The surface that the binder covered on the molybdopterin synthase sulfur carrier subunit from Planctomycetota spanned several strands, their neighbouring loops and the C-terminal tail. It combined nonpolar side chains with exposed backbone and a few charged residues. The binder was a helical minibinder of 87 residues.

Target sequence: MQDNAMQIDPTPLARGNATLRISLFAGMADLAGCRAVEIEWAGGSVALLRSSLAAALPAIEPLLGRSAVAVGGVYATNEATVPCDAEVAIIPPVSGG

Starting design: SIRVLIEYYKEAIELPGEEAARKGRILQKLIINALKKGEVEKKDAKLLLRLARKHRRKIKREGVNNPDFRRTMKEFLKALEEFIAQN

In silico complex, binder last:
Amino acid sequence: MQDNAMQIDPTPLARGNATLRISLFAGMADLAGCRAVEIEWAGGSVALLRSSLAAALPAIEPLLGRSAVAVGGVYATNEATVPCDAEVAIIPPVSGG
Amino acid sequence: SIRVLIEYYKEAIELPGEEAARKGRILQKLIINALKKGEVEKKDAKLLLRLARKHRRKIKREGVNNPDFRRTMKEFLKALEEFIAQN
Repeated sequence: MQDNAMQIDPTPLARGNATLRISLFAGMADLAGCRAVEIEWAGGSVALLRSSLAAALPAIEPLLGRSAVAVGGVYATNEATVPCDAEVAIIPPVSGG
Repeated sequence: SIRVLIEYYKEAIELPGEEAARKGRILQKLIINALKKGEVEKKDAKLLLRLARKHRRKIKREGVNNPDFRRTMKEFLKALEEFIAQN
């Protein structure tokens, strides 16, 4: 498992400078002006992740509270933990059908 | 809602290579998990799981410079649409 493409490597859990890539879908990407964003992330709750995203990308804040956060392919509550190497997506709600 | 995930999936198929492959994998997992939480039994999702695994293997083995991963994304979409139409 390696190639490591980016290898950035290897980051043990809990390293403070880990970079988390967060995929932004649909209207969230439109508001952000990008399809993904990277933030420094040493681990923490989904609630903390939302606050960090809002600070990094203020433009998405109005939609972020109504959007779901998926961690590792599973929708997560605000109390769930997001590891520093997680796969994270922000899925905005359906609006207008 | 699974319909929202399907629309995001169709959009993802058209994205540039790495983003298409990554969002495809994320959405495949979300879609399958949503179907399992509904009233769909695991056996009914077996084809979709196999196609999702095929997609991940295609990317791992061949990367995104070979566009074959787009075919695995389209195969998953076709199977999903057929499953929904019958259920």

All structures and outcomes described here were computed, so statements about binding express predicted interface quality without support from experiment.

In the starting model, two binder helices supplied most of the contacts. On helix 1, V4 lay against target V94, while Y8 touched target F25, A26, I91 and P92. Helix 2 ran across the strands, with I26 against target E87 and A89, L27 against target F25, and L30 beside target I91. In each round, a script applied one or more mutations to the running best, and the variant was compared with that design.

Round 1 introduced L30Y, and the variant's engagement with the target was predicted to fade sharply. On helix 2, the binder's leucine had nestled among target A70, G73, V74, Y75 and I91. With tyrosine there, the binder could not be placed reliably, so there were no new contacts to interpret. The site may have been unable to accommodate a larger, rigid ring with a polar tip.

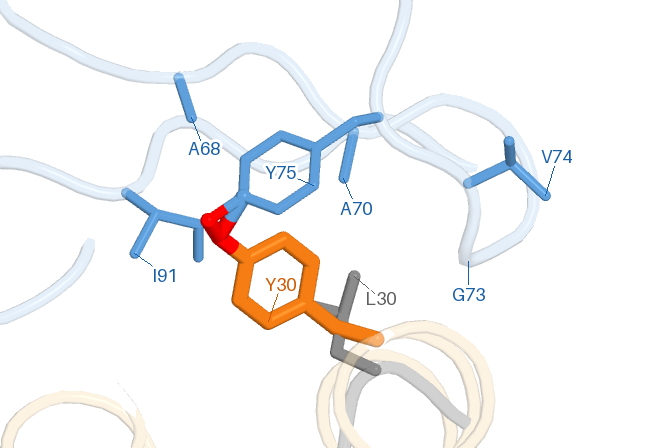
Binder mutation L30Y, with the old side chain in gray, the new one in orange and target residues, including A70, Y75 and I91, in blue. Only one of the repeated predictions is pictured each time, with dashes for its possible hydrogen bonds; some don't hold up in repeat predictions, and the text doesn't count them.

In round 2, E7I was likely a large improvement. The glutamate on helix 1 had made no lasting contact with the target, whereas isoleucine rested against target V94. Binder Y8 also gained contact with that valine, suggesting that a small hydrophobic cluster had formed around the target's tail. Further away, binder R22 lost its packing against target R21 and formed a salt bridge with target D3, although binder E19 came close to the same negative charge. E7I was carried forward.

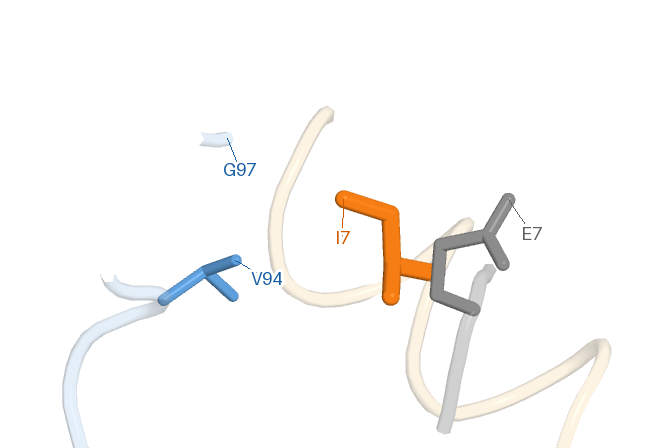
Binder mutation E7I, shown with target V94 and G97.

Round 3 assessed L30K, and the predicted verdict was a heavy loss. The leucine's contacts around target A70, Y75 and I91 again gave way to a complex too uncertain to read. Lysine would have brought a charge into largely nonpolar surroundings. Together with the tyrosine result, this suggested that the site selected for both moderate size and hydrophobicity.

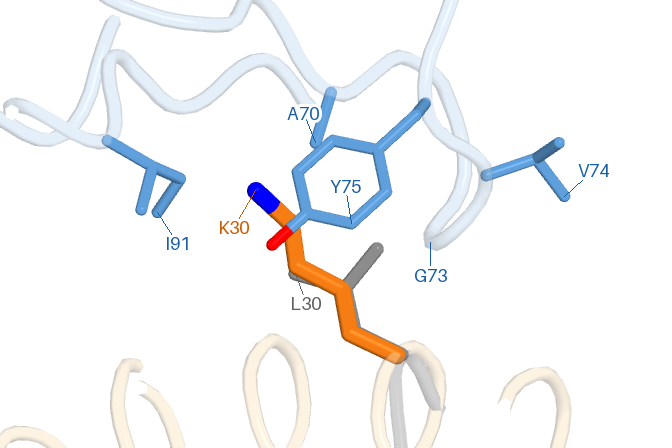
Binder mutation L30K, overlaid on the earlier design's pose, with target A70, G73, V74, Y75 and I91.

In round 4, N33G left the binder's modelled hold on the target looser than that of the running best. The asparagine on helix 2 had hydrogen-bonded to the backbone of target G73, and glycine made no stable contact in its place. Losing that bond was a plausible cause, although glycine's poor helix propensity could also have contributed.

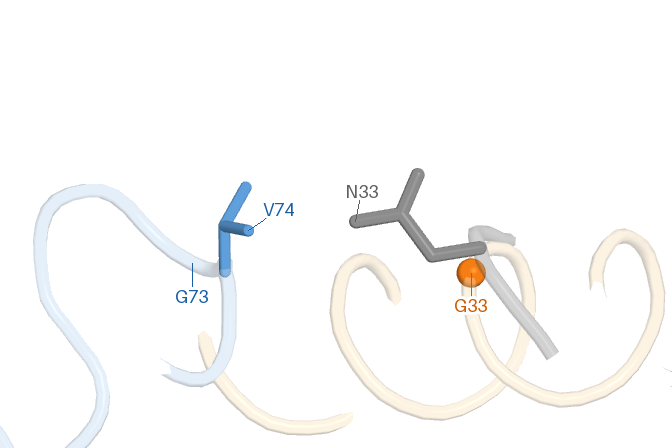
Binder mutation N33G, shown with target G73 and V74.

With V4A swapped in for round 5, the design ended up a much weaker binder in the prediction. Alanine still touched target V94, as valine had, but binder I7 lost its contact with that residue. Elsewhere, binder R22 returned to target R21 and binder E19 moved away from target D3. The branched valine may have helped to hold the tail where I7, one helical turn along, could reach it.

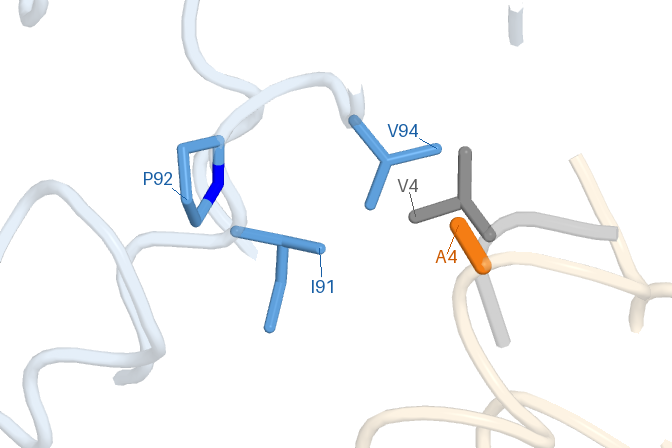
Binder mutation V4A, shown with target I91, P92 and V94.

Round 6 combined I26L, L27R and K29V, which were likely very detrimental to binding relative to the running best. On helix 2, I26 had touched target F25, E87 and A89, and L27 had shared the F25 ring. Binder K29 had lain against target G73, hydrogen-bonded to the backbone of target G72 and paired with target E87. The variant had no dependable docked arrangement. Placing arginine at a nonpolar contact and removing the lysine's polar interactions were both possible causes, but their effects could not be separated.

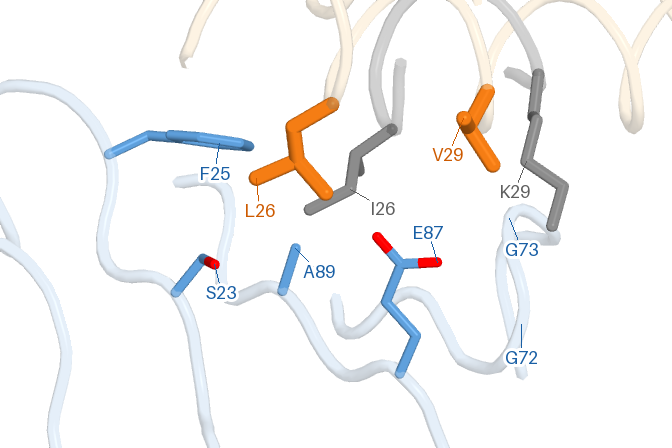
Binder mutations I26L and K29V, shown with target residues including F25, G73, E87 and A89.

In round 7, the V4E variant's engagement with the target was expected to weaken greatly. Glutamate kept the contact with target V94, but binder I7 again lost it. Binder Y8 gained a hydrogen bond to the backbone of target V94 while giving up its packing against target P92. Both a smaller and a charged replacement had thus disturbed the neighbouring contacts, implying that valine's nonpolar bulk helped to organise this patch.

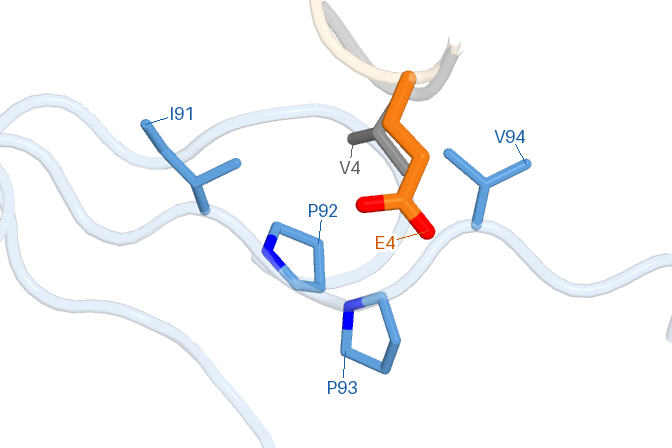
Binder mutation V4E, shown with target I91, P92, P93 and V94.

K23E, in round 8, was likely an improvement. The lysine on helix 2 had hydrogen-bonded to the backbone of target L24 and touched target F25, but it had also lain against the positively charged target R35. Glutamate retained the F25 contact and formed a salt bridge with R35. This charge complementarity appeared to outweigh the loss of the hydrogen bond, of binder R22's salt bridge with target D3, and of binder E19's packing against R35. E19 also ceased to sit near the like charge of D3. K23E joined E7I in the running best.

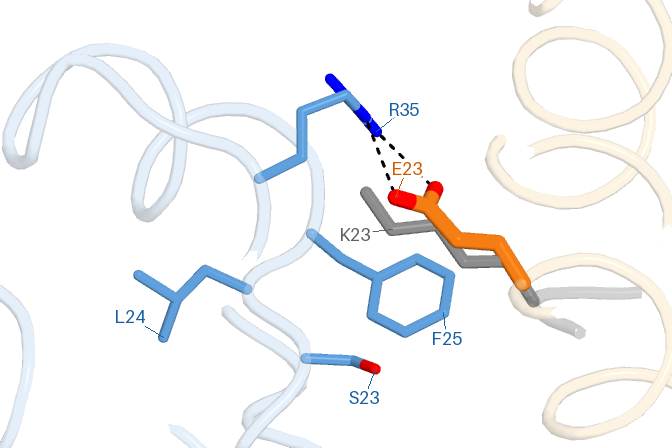
Binder mutation K23E, shown with target S23, L24, F25 and R35.

Round 9 assessed N65D, and the computed verdict was neutral. Neither asparagine nor aspartate at this binder loop position made persistent contact with the target, so the added charge presumably had little to act on. The mutation was not retained.

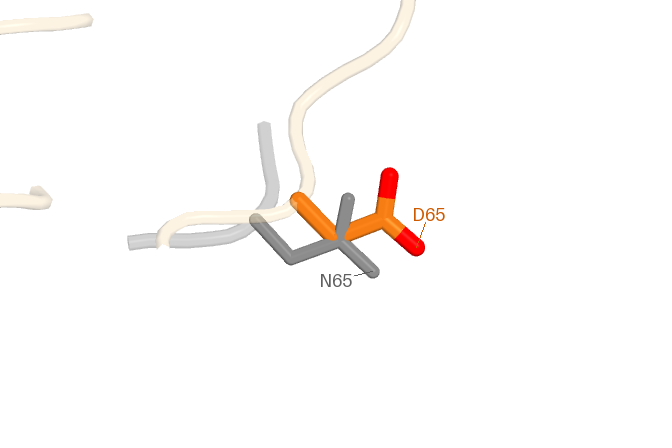
Binder mutation N65D, with no target residue near enough to be drawn.

In round 10, A12V left the binder's predicted hold about as it was. Alanine on helix 1 had no regular target partner, whereas valine reached target F25, and binder E23 added packing against target R35. However, binder I26 lost contact with target A89. These changes may have offset one another, and alanine was kept.

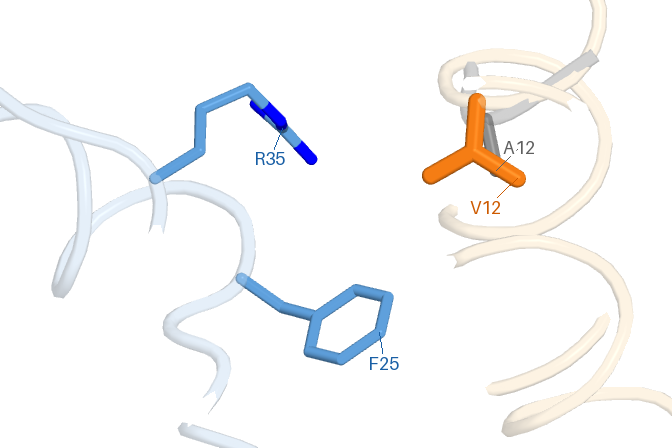
Binder mutation A12V, shown with target F25 and R35.

With I26L alone swapped in for round 11, the design was predicted to bind much like the running best. Leucine preserved the contact with target F25 and touched target E87 in place of A89, while binder E23 gained packing against target R35. Either aliphatic isomer seemed acceptable, and isoleucine stayed. This pointed towards L27R, K29V or the combination as the problem in round 6, although the background had since acquired K23E.

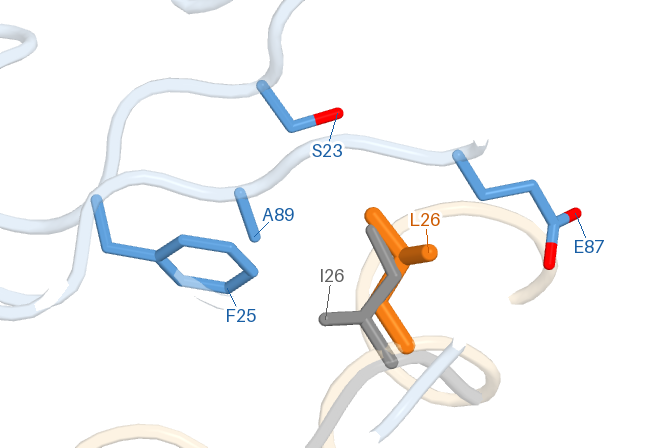
Binder mutation I26L, shown with target S23, F25, E87 and A89.

In round 12, K29R was likely neutral for binding relative to the running best. Like lysine, arginine lay against target G73 and formed a salt bridge with target E87. It also touched target G72 and hydrogen-bonded to its backbone, but these additions brought no evident advantage. Either long, basic side chain appeared to serve, and lysine was retained.

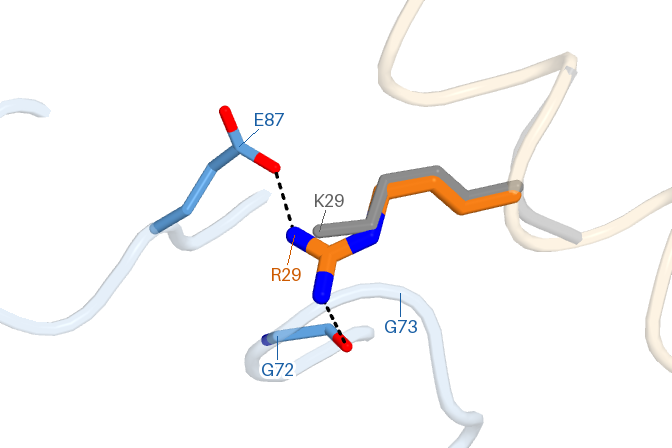
Binder mutation K29R, shown with target G72, G73 and E87.

Round 13 introduced R25H, and the variant's engagement with the target likely remained steady. The arginine on helix 2 had formed a salt bridge with target E87, which histidine replaced with a hydrogen bond. A full positive charge therefore seemed dispensable here, perhaps because binder K29 already paired with the same glutamate. The running best was unchanged.

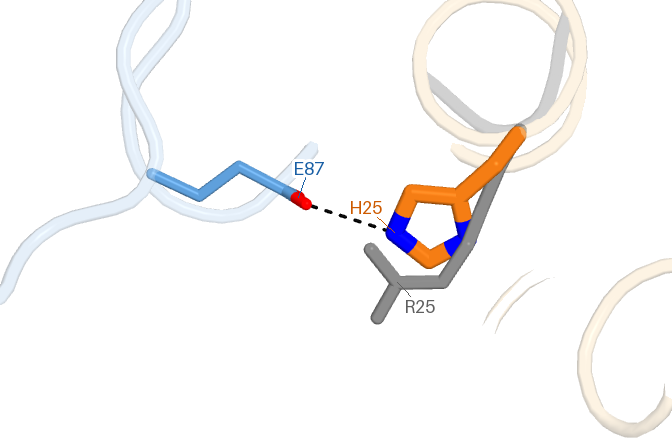
Binder mutation R25H, shown with target E87.

In round 14, R25L, L48F and K74E together were likely an improvement. Leucine gave up the salt bridge with target E87 and only grazed that residue. Binder positions 48 on helix 3 and 74 on helix 4 had no sustained target contact before or after, and binder Y8 lost its packing against target F25. The contacts did not explain the gain, and no single mutation could be credited. All three were carried forward.

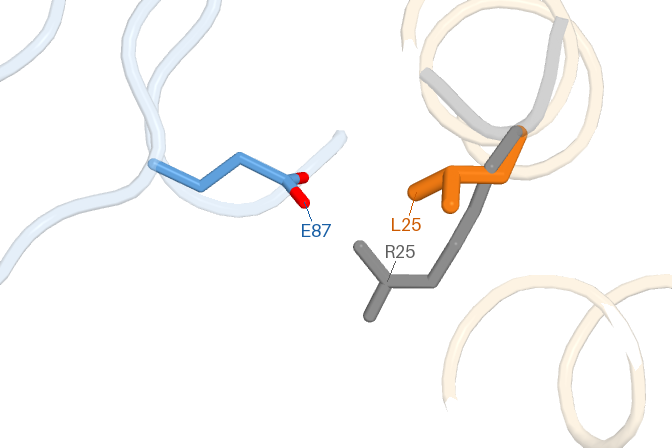
Binder mutation R25L, shown with target E87.

Round 15 assessed I7H, E19S and K29D, and the predicted verdict was a large loss. Histidine still met target V94, though with a more polar side chain than isoleucine. Serine, on helix 2, lost the glutamate's marginal contact with target R35. Aspartate remained against target G73 but could not pair with target E87 as lysine had. Binder L30 also lost target I91, while binder Y8 regained target F25 and binder N33 bonded to the backbone of target G73. The charge reversal near E87 and the added polarity at V94 were plausible causes, but neither was tested alone.

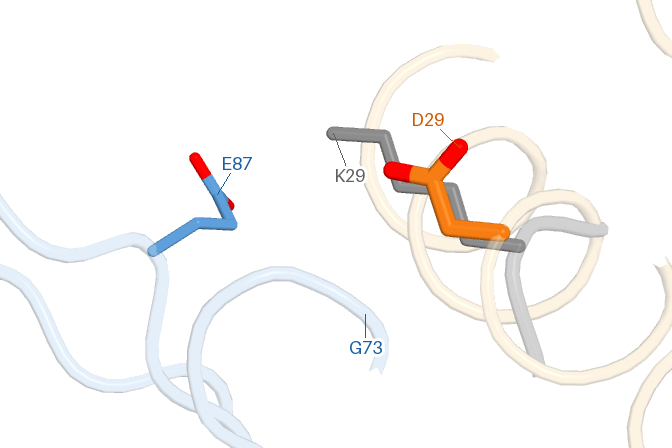
Binder mutation K29D, shown with target G73 and E87.

In round 16, E19H left the binder's modelled hold essentially unchanged. Histidine settled against target R35, which glutamate had only brushed, while binder L30 lost contact with target I91. The fuller contact with R35 brought no net benefit, and the mutation was set aside.

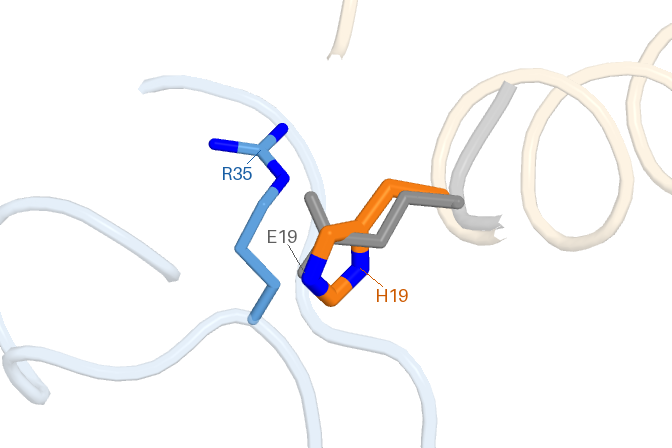
Binder mutation E19H, shown with target R35.

With E19V swapped in for round 17, the design was expected to bind about as well as the running best. Valine, like glutamate, scarcely reached target R35, and binder L30 again lost target I91. Acidic, aromatic and aliphatic side chains had fared alike at position 19, as might be expected at the rim of an interface. Glutamate was kept.

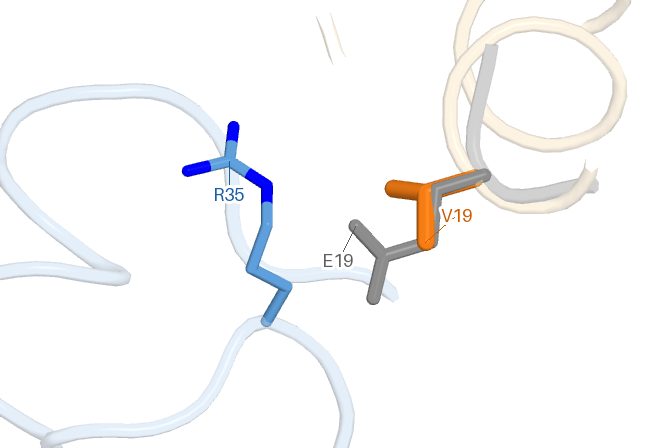
Binder mutation E19V, shown with target R35.

In round 18, R3I was likely neutral for binding relative to the running best. The arginine on helix 1 had made only glancing contact with target V94 and G97, and isoleucine made none that persisted. Those peripheral contacts apparently contributed little, and the mutation was not adopted.

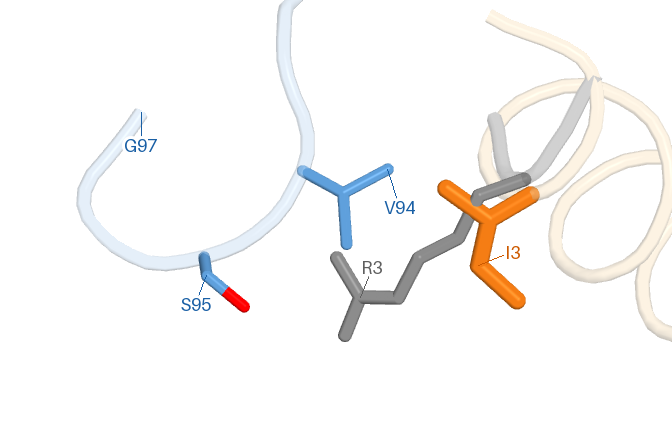
Binder mutation R3I, shown with target V94, S95 and G97.

The best design overall was therefore that of round 14, carrying E7I, K23E, R25L, L48F and K74E. It was predicted to be far better than the starting design, and its interface was modelled with confidence.

Final design: SIRVLIIYYKEAIELPGEEAAREGLILQKLIINALKKGEVEKKDAKLFLRLARKHRRKIKREGVNNPDFRRTMEEFLKALEEFIAQN

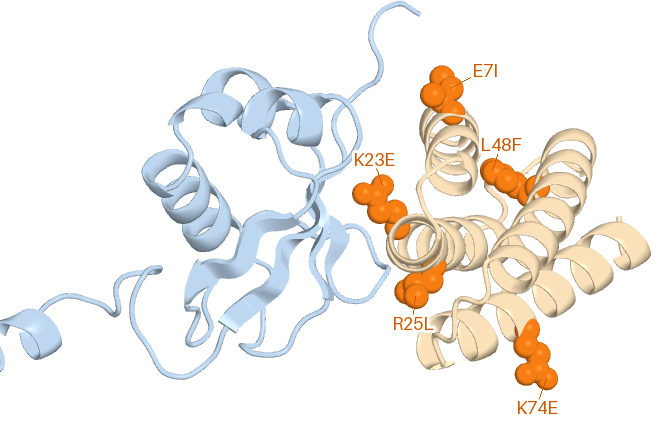
The final complex, with the target in pale blue, the binder in pale orange and side chains that differ from the start as orange spheres.

Taken together, the predictions favoured a binder that met the target's tail and strands with well-fitted nonpolar side chains. On helix 1, this meant branched aliphatic residues at positions 4 and 7 against target V94. Beside them, binder Y8, which was never varied, contacted target A26, I91, P92 and V94 and hydrogen-bonded to the tail's backbone. On helix 2, isoleucine or leucine at position 26 joined L27 over target F25, and leucine at position 30 fitted among target A70, G73, V74, Y75 and I91.

Around these patches, the predictions favoured an acidic residue at binder position 23 facing target R35, accepted lysine or arginine at 29 facing target E87, and preferred asparagine to glycine at 33. Binder positions 3, 12, 19, 25 and 65 tolerated the single mutations tried. The changes to avoid were a bulky aromatic or charged residue at 30, a smaller or acidic one at 4, and glycine at 33. With less certainty, because they appeared only in combinations, the same applied to polar residues at 7 or 27 and to removing the positive charge at 29.